Antibody variants against a HicA family toxin

A glutamate on a strand of the target, a HicA family toxin of a type II toxin-antitoxin system, lay beside a histidine and a tyrosine where the heavy chain of an antibody Fv met the site. All structures and changes in binding were predicted by computation, and none was checked by measurement.

Target sequence: MPKLGPISLRVFIARMKKFGFAGPHQEGKHPYMVKETVTLTVPNPHDGEISQDLLIRLLRQAGITRAEWMNWEG

Starting antibody: VH: QVQLVQSGAEVKKPGSSVKVSCKASGYTFSHNAISWVRQAPGQGLEYLGIIIIIVDKANYNEKFKGRVTITADKSTSTAYMELSSLRSEDTAVYYCARSTHDVVGSLVAMDVWGQGTMVTVSS VL: DVVMTQSPLSLPVTLGQPASISCRSSQSIPEDSPYSGLYWFQQRPGQSPRRLIYKFSNRDSGVPDRFSGSGSGTDFTLKISRVEAEDVGVYYCMQLRKTRFTFGQGTKLEIK

In silico complex, binder last:
């Protein structure tokens, strides 16, 4: 069973910074984070929690594998 | 409509610097990137660098690192490229080009180009 | 550094005939990475470059459907199904990996 569970927005942002993303930056409807040439729209989840399904999509957009995400304990 | 309008032609002496401007209109300047490319007479295209405007971070072709500075001014929607210690081989047309991001945040490079700025370096 | 090598460098073509331009990279350009891309540009005489193909095989709006991009890994091709007089110019491939862009040398297409 995969252990990729829901995560708070705050924890998501903090961990994305450890993967080298800068931000969040606000220049429109949603804030976003940037690494190299990639931008990632920061979600605004209903209860401040990012679902497993949304997290999977965000990691794919960021070019972060599930293994990298799950094994990152800094 | 999306436009990039560059500053006019320059004639420079060796050892000096040139600063080319690229004024953007018709889109949200800060959400996109500006790349710089040059073309010497009769030659191919050569990448100089890119600025990711929202984070104010430039990345450069290693060949030009130390001589090229790329900046952006969000208040005037204008990007700049400055090349220092000019030599005759720097004679070229200098282009700016906009790079955007697709729906998943990946860069999609150089969809709109400026008209080019001729820089002539002569002794 | 990724080196992009085009062939041929000069391509004379009879009007109405197909043309094919090859671009080879010194390293694989991944299709599934948000940090990578492959592009084709056209530069007509006296003009700024114009993007034709973005992200490997996507044709830009306003680019005729006789232009197509294909290939993967290290081998990429731009095809023109039937060359028109307006297609005269120099064609460049370009790769992106992370923040590093590299152009091929260019292929000059001319009508015989």

Numbering is sequential along each chain. Antibody residues are marked heavy or light, and all others are the target's. Each step was compared with the baseline, the best design up to that point.

The first step changed light proline 34 to valine, and the predicted verdict was a loss. The proline, in CDR-L1, had rested against Val38 and Gly63, whereas the variant could not be placed reliably. Its ring may have held the loop in shape.

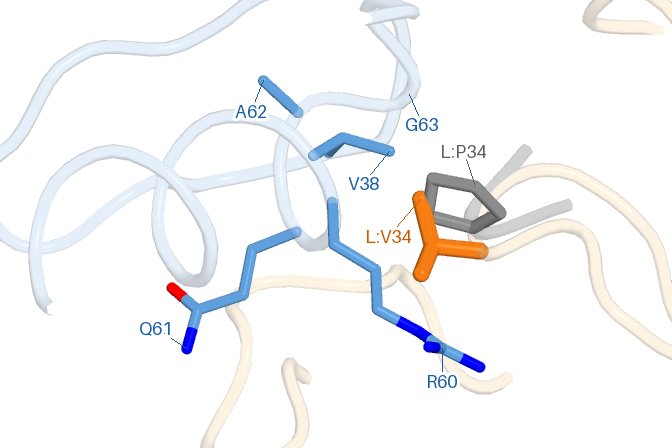
Light proline 34 (gray) to valine (orange), laid onto the earlier pose, with target Val38 and Gly63 in blue. Here and below, any dashes link polar atoms that lie close in one sampled model; the description keeps to bonds found in a majority of the models.

In the heavy isoleucine 54 to valine variant, predicted binding was about as strong as in the baseline, which was retained. Both side chains reached His25, Glu27 and Tyr32 from CDR-H2, so the extra methyl group appeared dispensable.

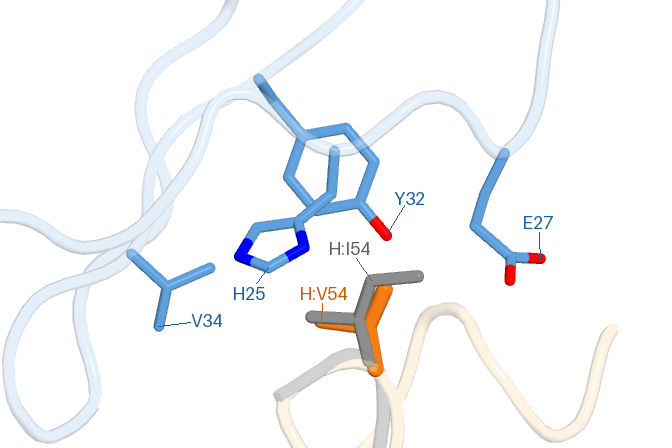
Heavy isoleucine 54 to valine, with target His25, Glu27 and Tyr32.

With heavy isoleucine 54 changed to threonine, modelled binding was weaker. No dependable pose emerged to show contacts with those three residues. Threonine resembles valine in shape, which suggested that its hydroxyl suited this partly aromatic patch poorly.

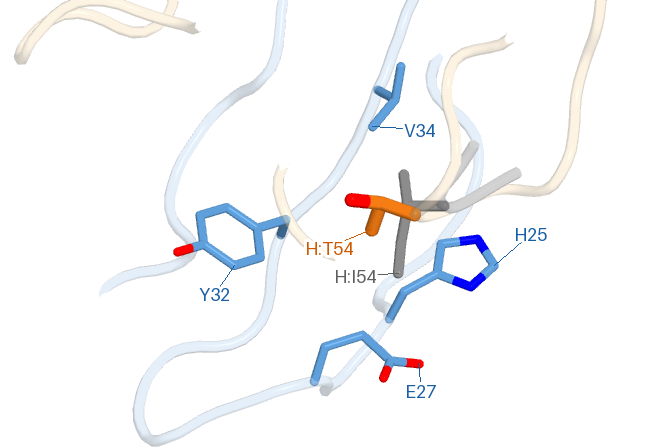
Heavy isoleucine 54 to threonine, with target His25, Glu27 and Tyr32.

For light tyrosine 35 to phenylalanine, the binding prediction was unfavorable. The CDR-L1 tyrosine had lain against Lys35, Glu36, Val38 and Ala62 and hydrogen-bonded to the Ala62 backbone. The variant's placement was uncertain, but phenylalanine lacks only the hydroxyl, so that bond probably mattered.

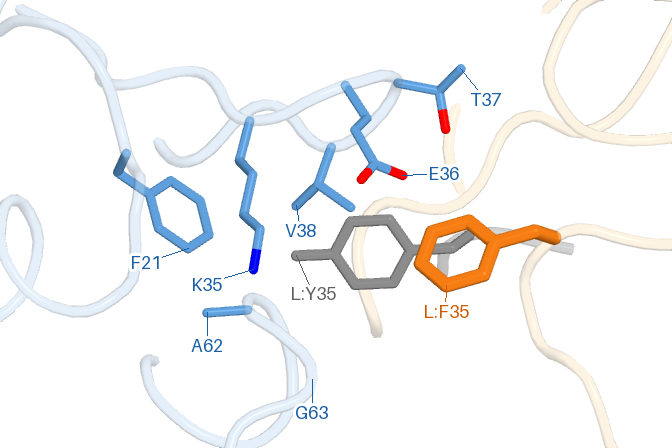
Light tyrosine 35 to phenylalanine, with target Lys35, Glu36, Val38 and Ala62.

Set against the baseline, heavy histidine 31 to proline was indistinguishable in predicted binding and was not kept. The CDR-H1 histidine had touched Glu27 and Tyr32 and hydrogen-bonded to the Glu27 backbone. Proline made no lasting contact, implying that histidine had contributed little overall.

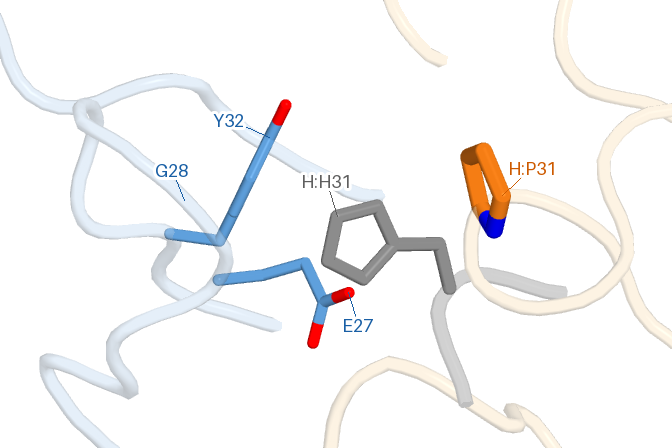
Heavy histidine 31 to proline, with target Glu27 and Tyr32.

Light leucine 96 to glycine was computed to be a loss. This CDR-L3 leucine had only grazed Thr37, and the variant had no reliable pose. So slight a contact did not explain the result; the leucine may have supported neighboring loops.

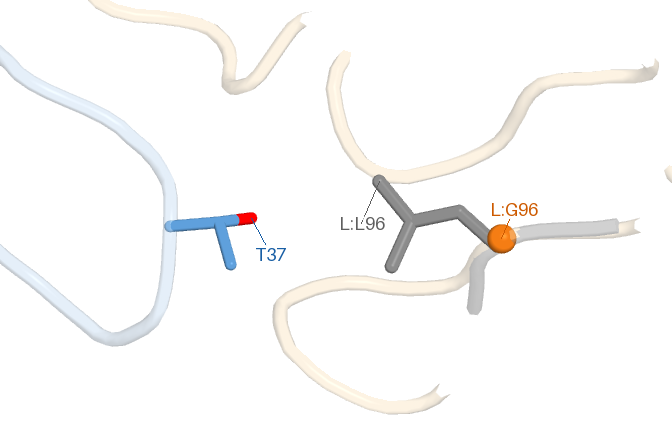
Light leucine 96 to glycine, laid onto the earlier pose, with target Thr37.

In the light tyrosine 35 to leucine variant, predicted binding was weaker and the pose was unresolved. Leucine offered neither the flat ring that had met Lys35, Glu36 and Val38 nor a hydroxyl for Ala62, so hydrophobicity alone seemed insufficient.

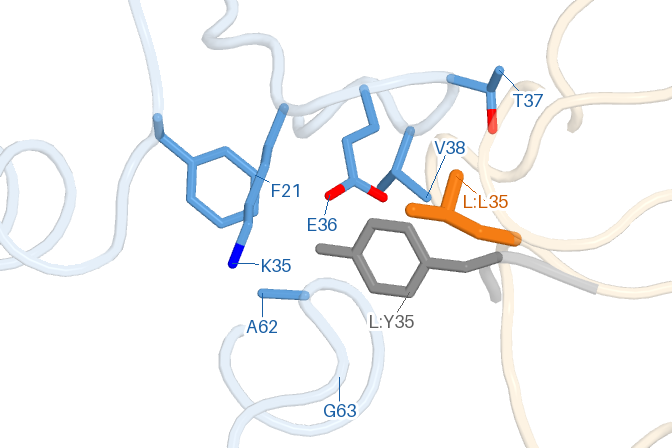
Light tyrosine 35 to leucine, laid onto the earlier pose, with target Lys35, Val38 and Ala62.

With heavy glycine 105 changed to alanine, binding was expected to weaken. The backbone of this CDR-H3 glycine had hydrogen-bonded to that of Thr39, while the variant could not be positioned with confidence. Such a close approach to a strand may have left no room for a methyl group.

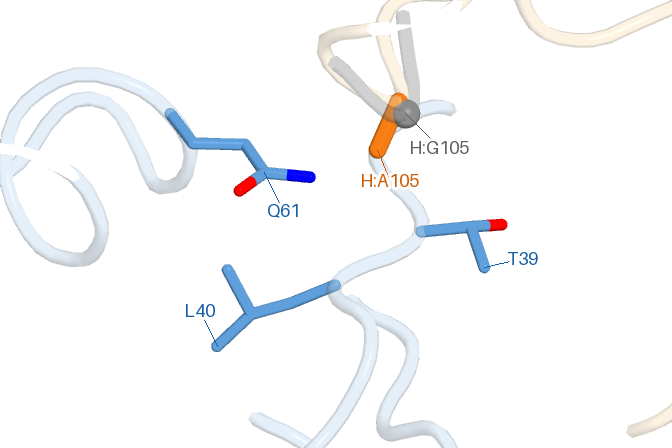
Heavy glycine 105 to alanine, with target Thr39, Leu40 and Gln61.

For heavy leucine 107 to isoleucine together with light tyrosine 35 to asparagine, the computed verdict was unfavorable. The CDR-H3 leucine had leaned on Thr37, and the variant gave no trustworthy pose. Losing the tyrosine's contacts could have sufficed, given its other replacements, but the two effects were not separated.

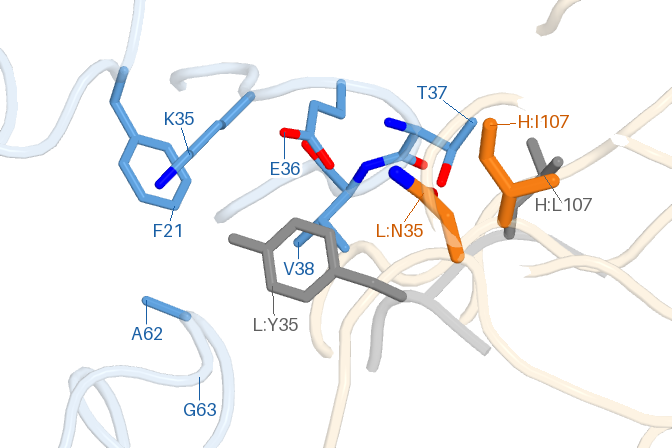
Light tyrosine 35 to asparagine and heavy leucine 107 to isoleucine, laid onto the earlier pose, with target Thr37, Val38 and Ala62.

Compared with the baseline, heavy histidine 31 to isoleucine was superior in predicted binding and was carried forward. Isoleucine still met Glu27 and Tyr32, although the backbone hydrogen bond disappeared and heavy Ile54 lost touch with Glu27. A nonpolar fit beside Tyr32 was apparently worth more than that bond.

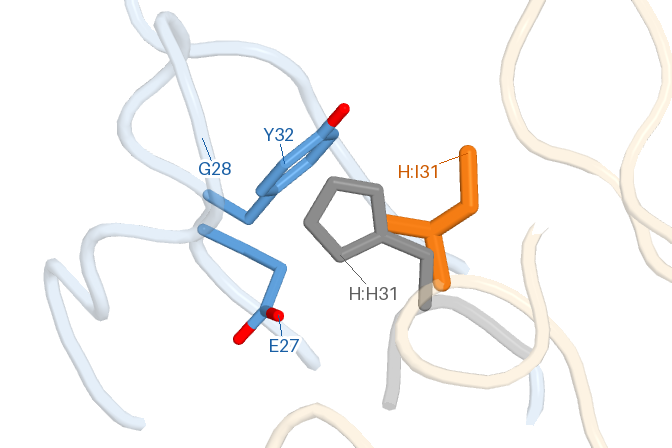
Heavy histidine 31 to isoleucine, with target Glu27 and Tyr32.

Heavy serine 30 to glycine, combined with heavy isoleucine 31 to valine, returned a predicted loss. Serine had hydrogen-bonded to Glu27, which glycine hardly reached, while valine kept the contacts with Glu27 and Tyr32. The missing bond was a plausible cause, though valine's smaller size could also have contributed.

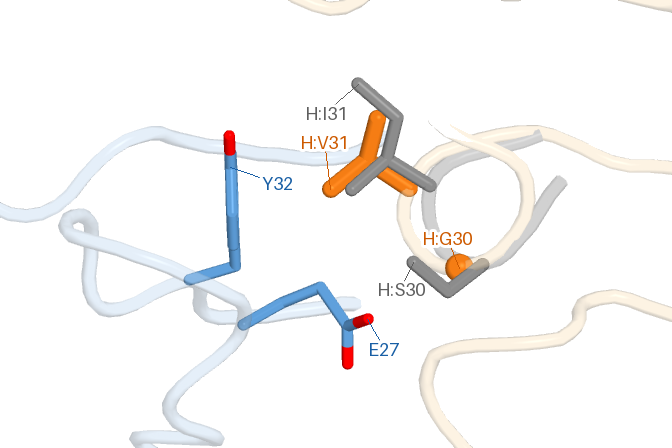
Heavy serine 30 to glycine and heavy isoleucine 31 to valine, with target Glu27 and Tyr32.

In the light leucine 96 to arginine variant, modelled binding was far weaker. No credible pose was found, and leucine's marginal contact with Thr37 again offered little explanation. A long, charged side chain may have disrupted packing within the antibody.

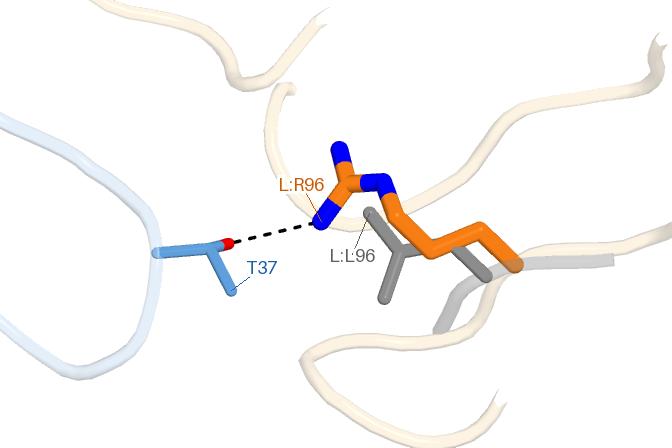
Light leucine 96 to arginine, with target Thr37.

With heavy valine 55 changed to histidine, predicted binding fell far below the baseline. The CDR-H2 valine had nestled against His25 and Val34, whereas the variant's position was uncertain. The larger, more polar ring probably fitted that space poorly.

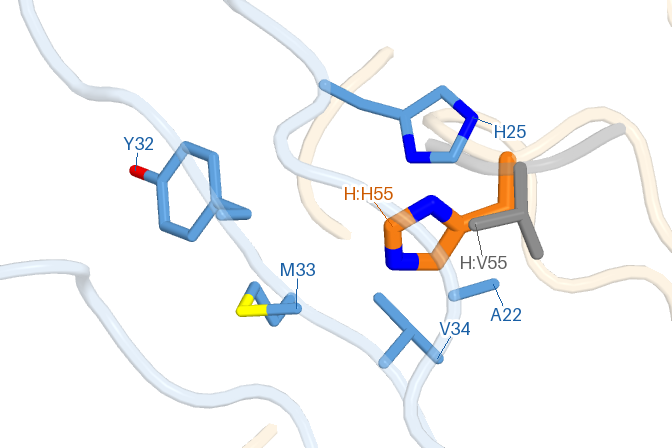
Heavy valine 55 to histidine, laid onto the earlier pose, with target His25 and Val34.

For light leucine 96 to valine, the prediction was unfavorable and the pose remained in doubt. Even a smaller hydrophobic residue did not replace leucine, which pointed to a shape-dependent structural role beyond its faint contact with Thr37.

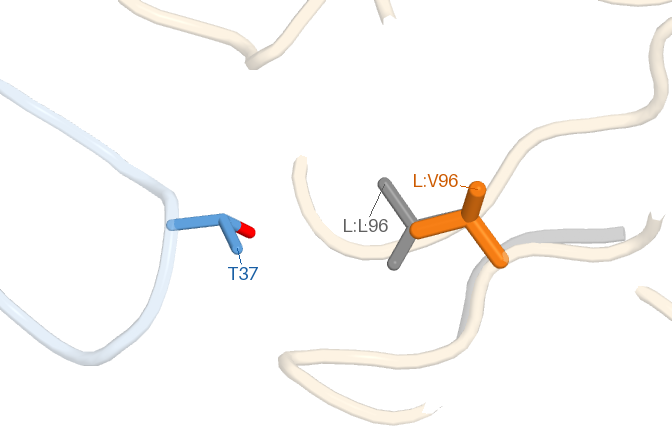
Light leucine 96 to valine, with target Thr37.

Set against the baseline, light threonine 99 to serine showed superior computed binding and was adopted. The CDR-L3 threonine had pressed on Glu36, whereas serine only brushed Glu36 and Thr37. These lighter contacts did not explain the gain, although removing a methyl group may have eased crowding.

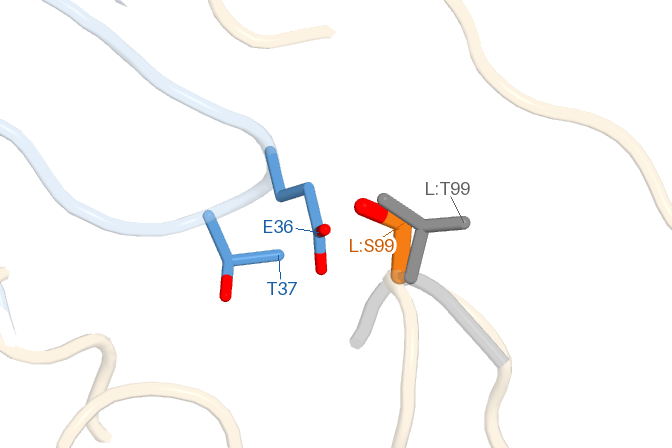
Light threonine 99 to serine, with target Glu36 and Thr37.

Heavy serine 30 to asparagine, together with heavy valine 104 to serine, gave a predicted gain, and both mutations entered the baseline. Asparagine preserved the hydrogen bond to Glu27, and the new CDR-H3 serine lay against Gln61 as valine had. The amide may have reached Glu27 more comfortably, or serine may have suited the polar Gln61, but neither mutation was tested alone.

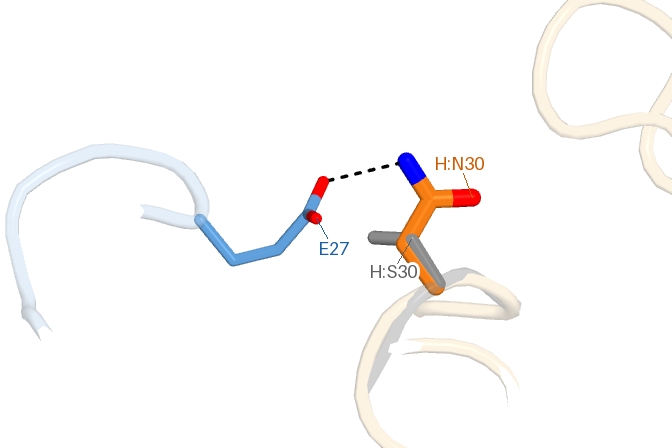
Heavy serine 30 to asparagine, with target Glu27.

In the heavy isoleucine 31 to tryptophan variant, predicted binding was far weaker. Tryptophan retained contact with Glu27 and Tyr32 and added a hydrogen bond to the Glu27 backbone. However, the baseline's salt bridge between Glu27 and heavy Lys74, a framework residue, was lost, perhaps because the bulky ring disturbed the arrangement around the glutamate.

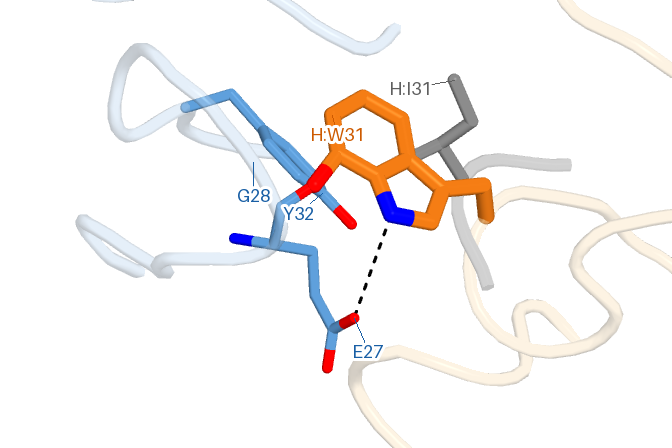
Heavy isoleucine 31 to tryptophan, with target Glu27 and Tyr32.

The best design carried heavy Asn30, heavy Ile31, heavy Ser104 and light Ser99. It ranked far above the start in predicted binding, and its interface was modelled with moderate confidence.

Final antibody: VH: QVQLVQSGAEVKKPGSSVKVSCKASGYTFNINAISWVRQAPGQGLEYLGIIIIIVDKANYNEKFKGRVTITADKSTSTAYMELSSLRSEDTAVYYCARSTHDVSGSLVAMDVWGQGTMVTVSS VL: DVVMTQSPLSLPVTLGQPASISCRSSQSIPEDSPYSGLYWFQQRPGQSPRRLIYKFSNRDSGVPDRFSGSGSGTDFTLKISRVEAEDVGVYYCMQLRKSRFTFGQGTKLEIK

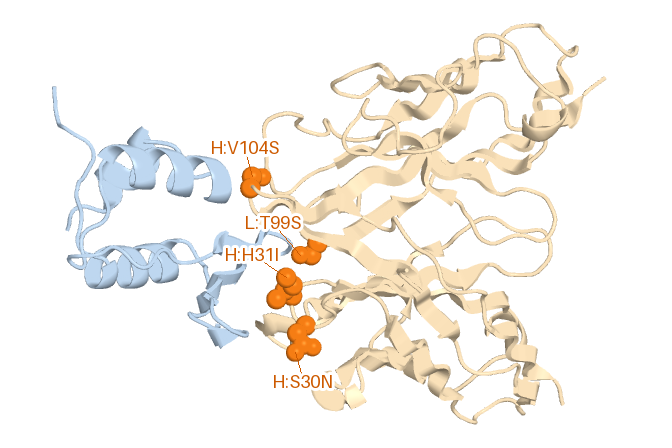
The final complex, with the target pale blue, the antibody pale orange and side chains that differ from the start as orange spheres.

Around Glu27, the predictions favored a hydrogen-bonding side chain at heavy 30, a medium-sized aliphatic one at heavy 31 and an intact salt bridge from heavy Lys74. The adjoining His25, Tyr32 and Val34 surface suited compact nonpolar residues at heavy 54 and 55. Heavy Gly105 paired with the Thr39 backbone, while heavy His101 and heavy Leu107, neither varied alone, also engaged Thr37. On the light chain, the predictions favored light Pro34 and light Tyr35 against Val38 and the Ala62 to Gly63 segment, leucine at light 96 and a small serine at light 99. Serine at heavy 104 was supported only as part of a pair. The changes to avoid were large rings at heavy 31 or 55, a polar residue at heavy 54, a side chain at heavy 105, and replacement of light Pro34, light Tyr35 or light Leu96.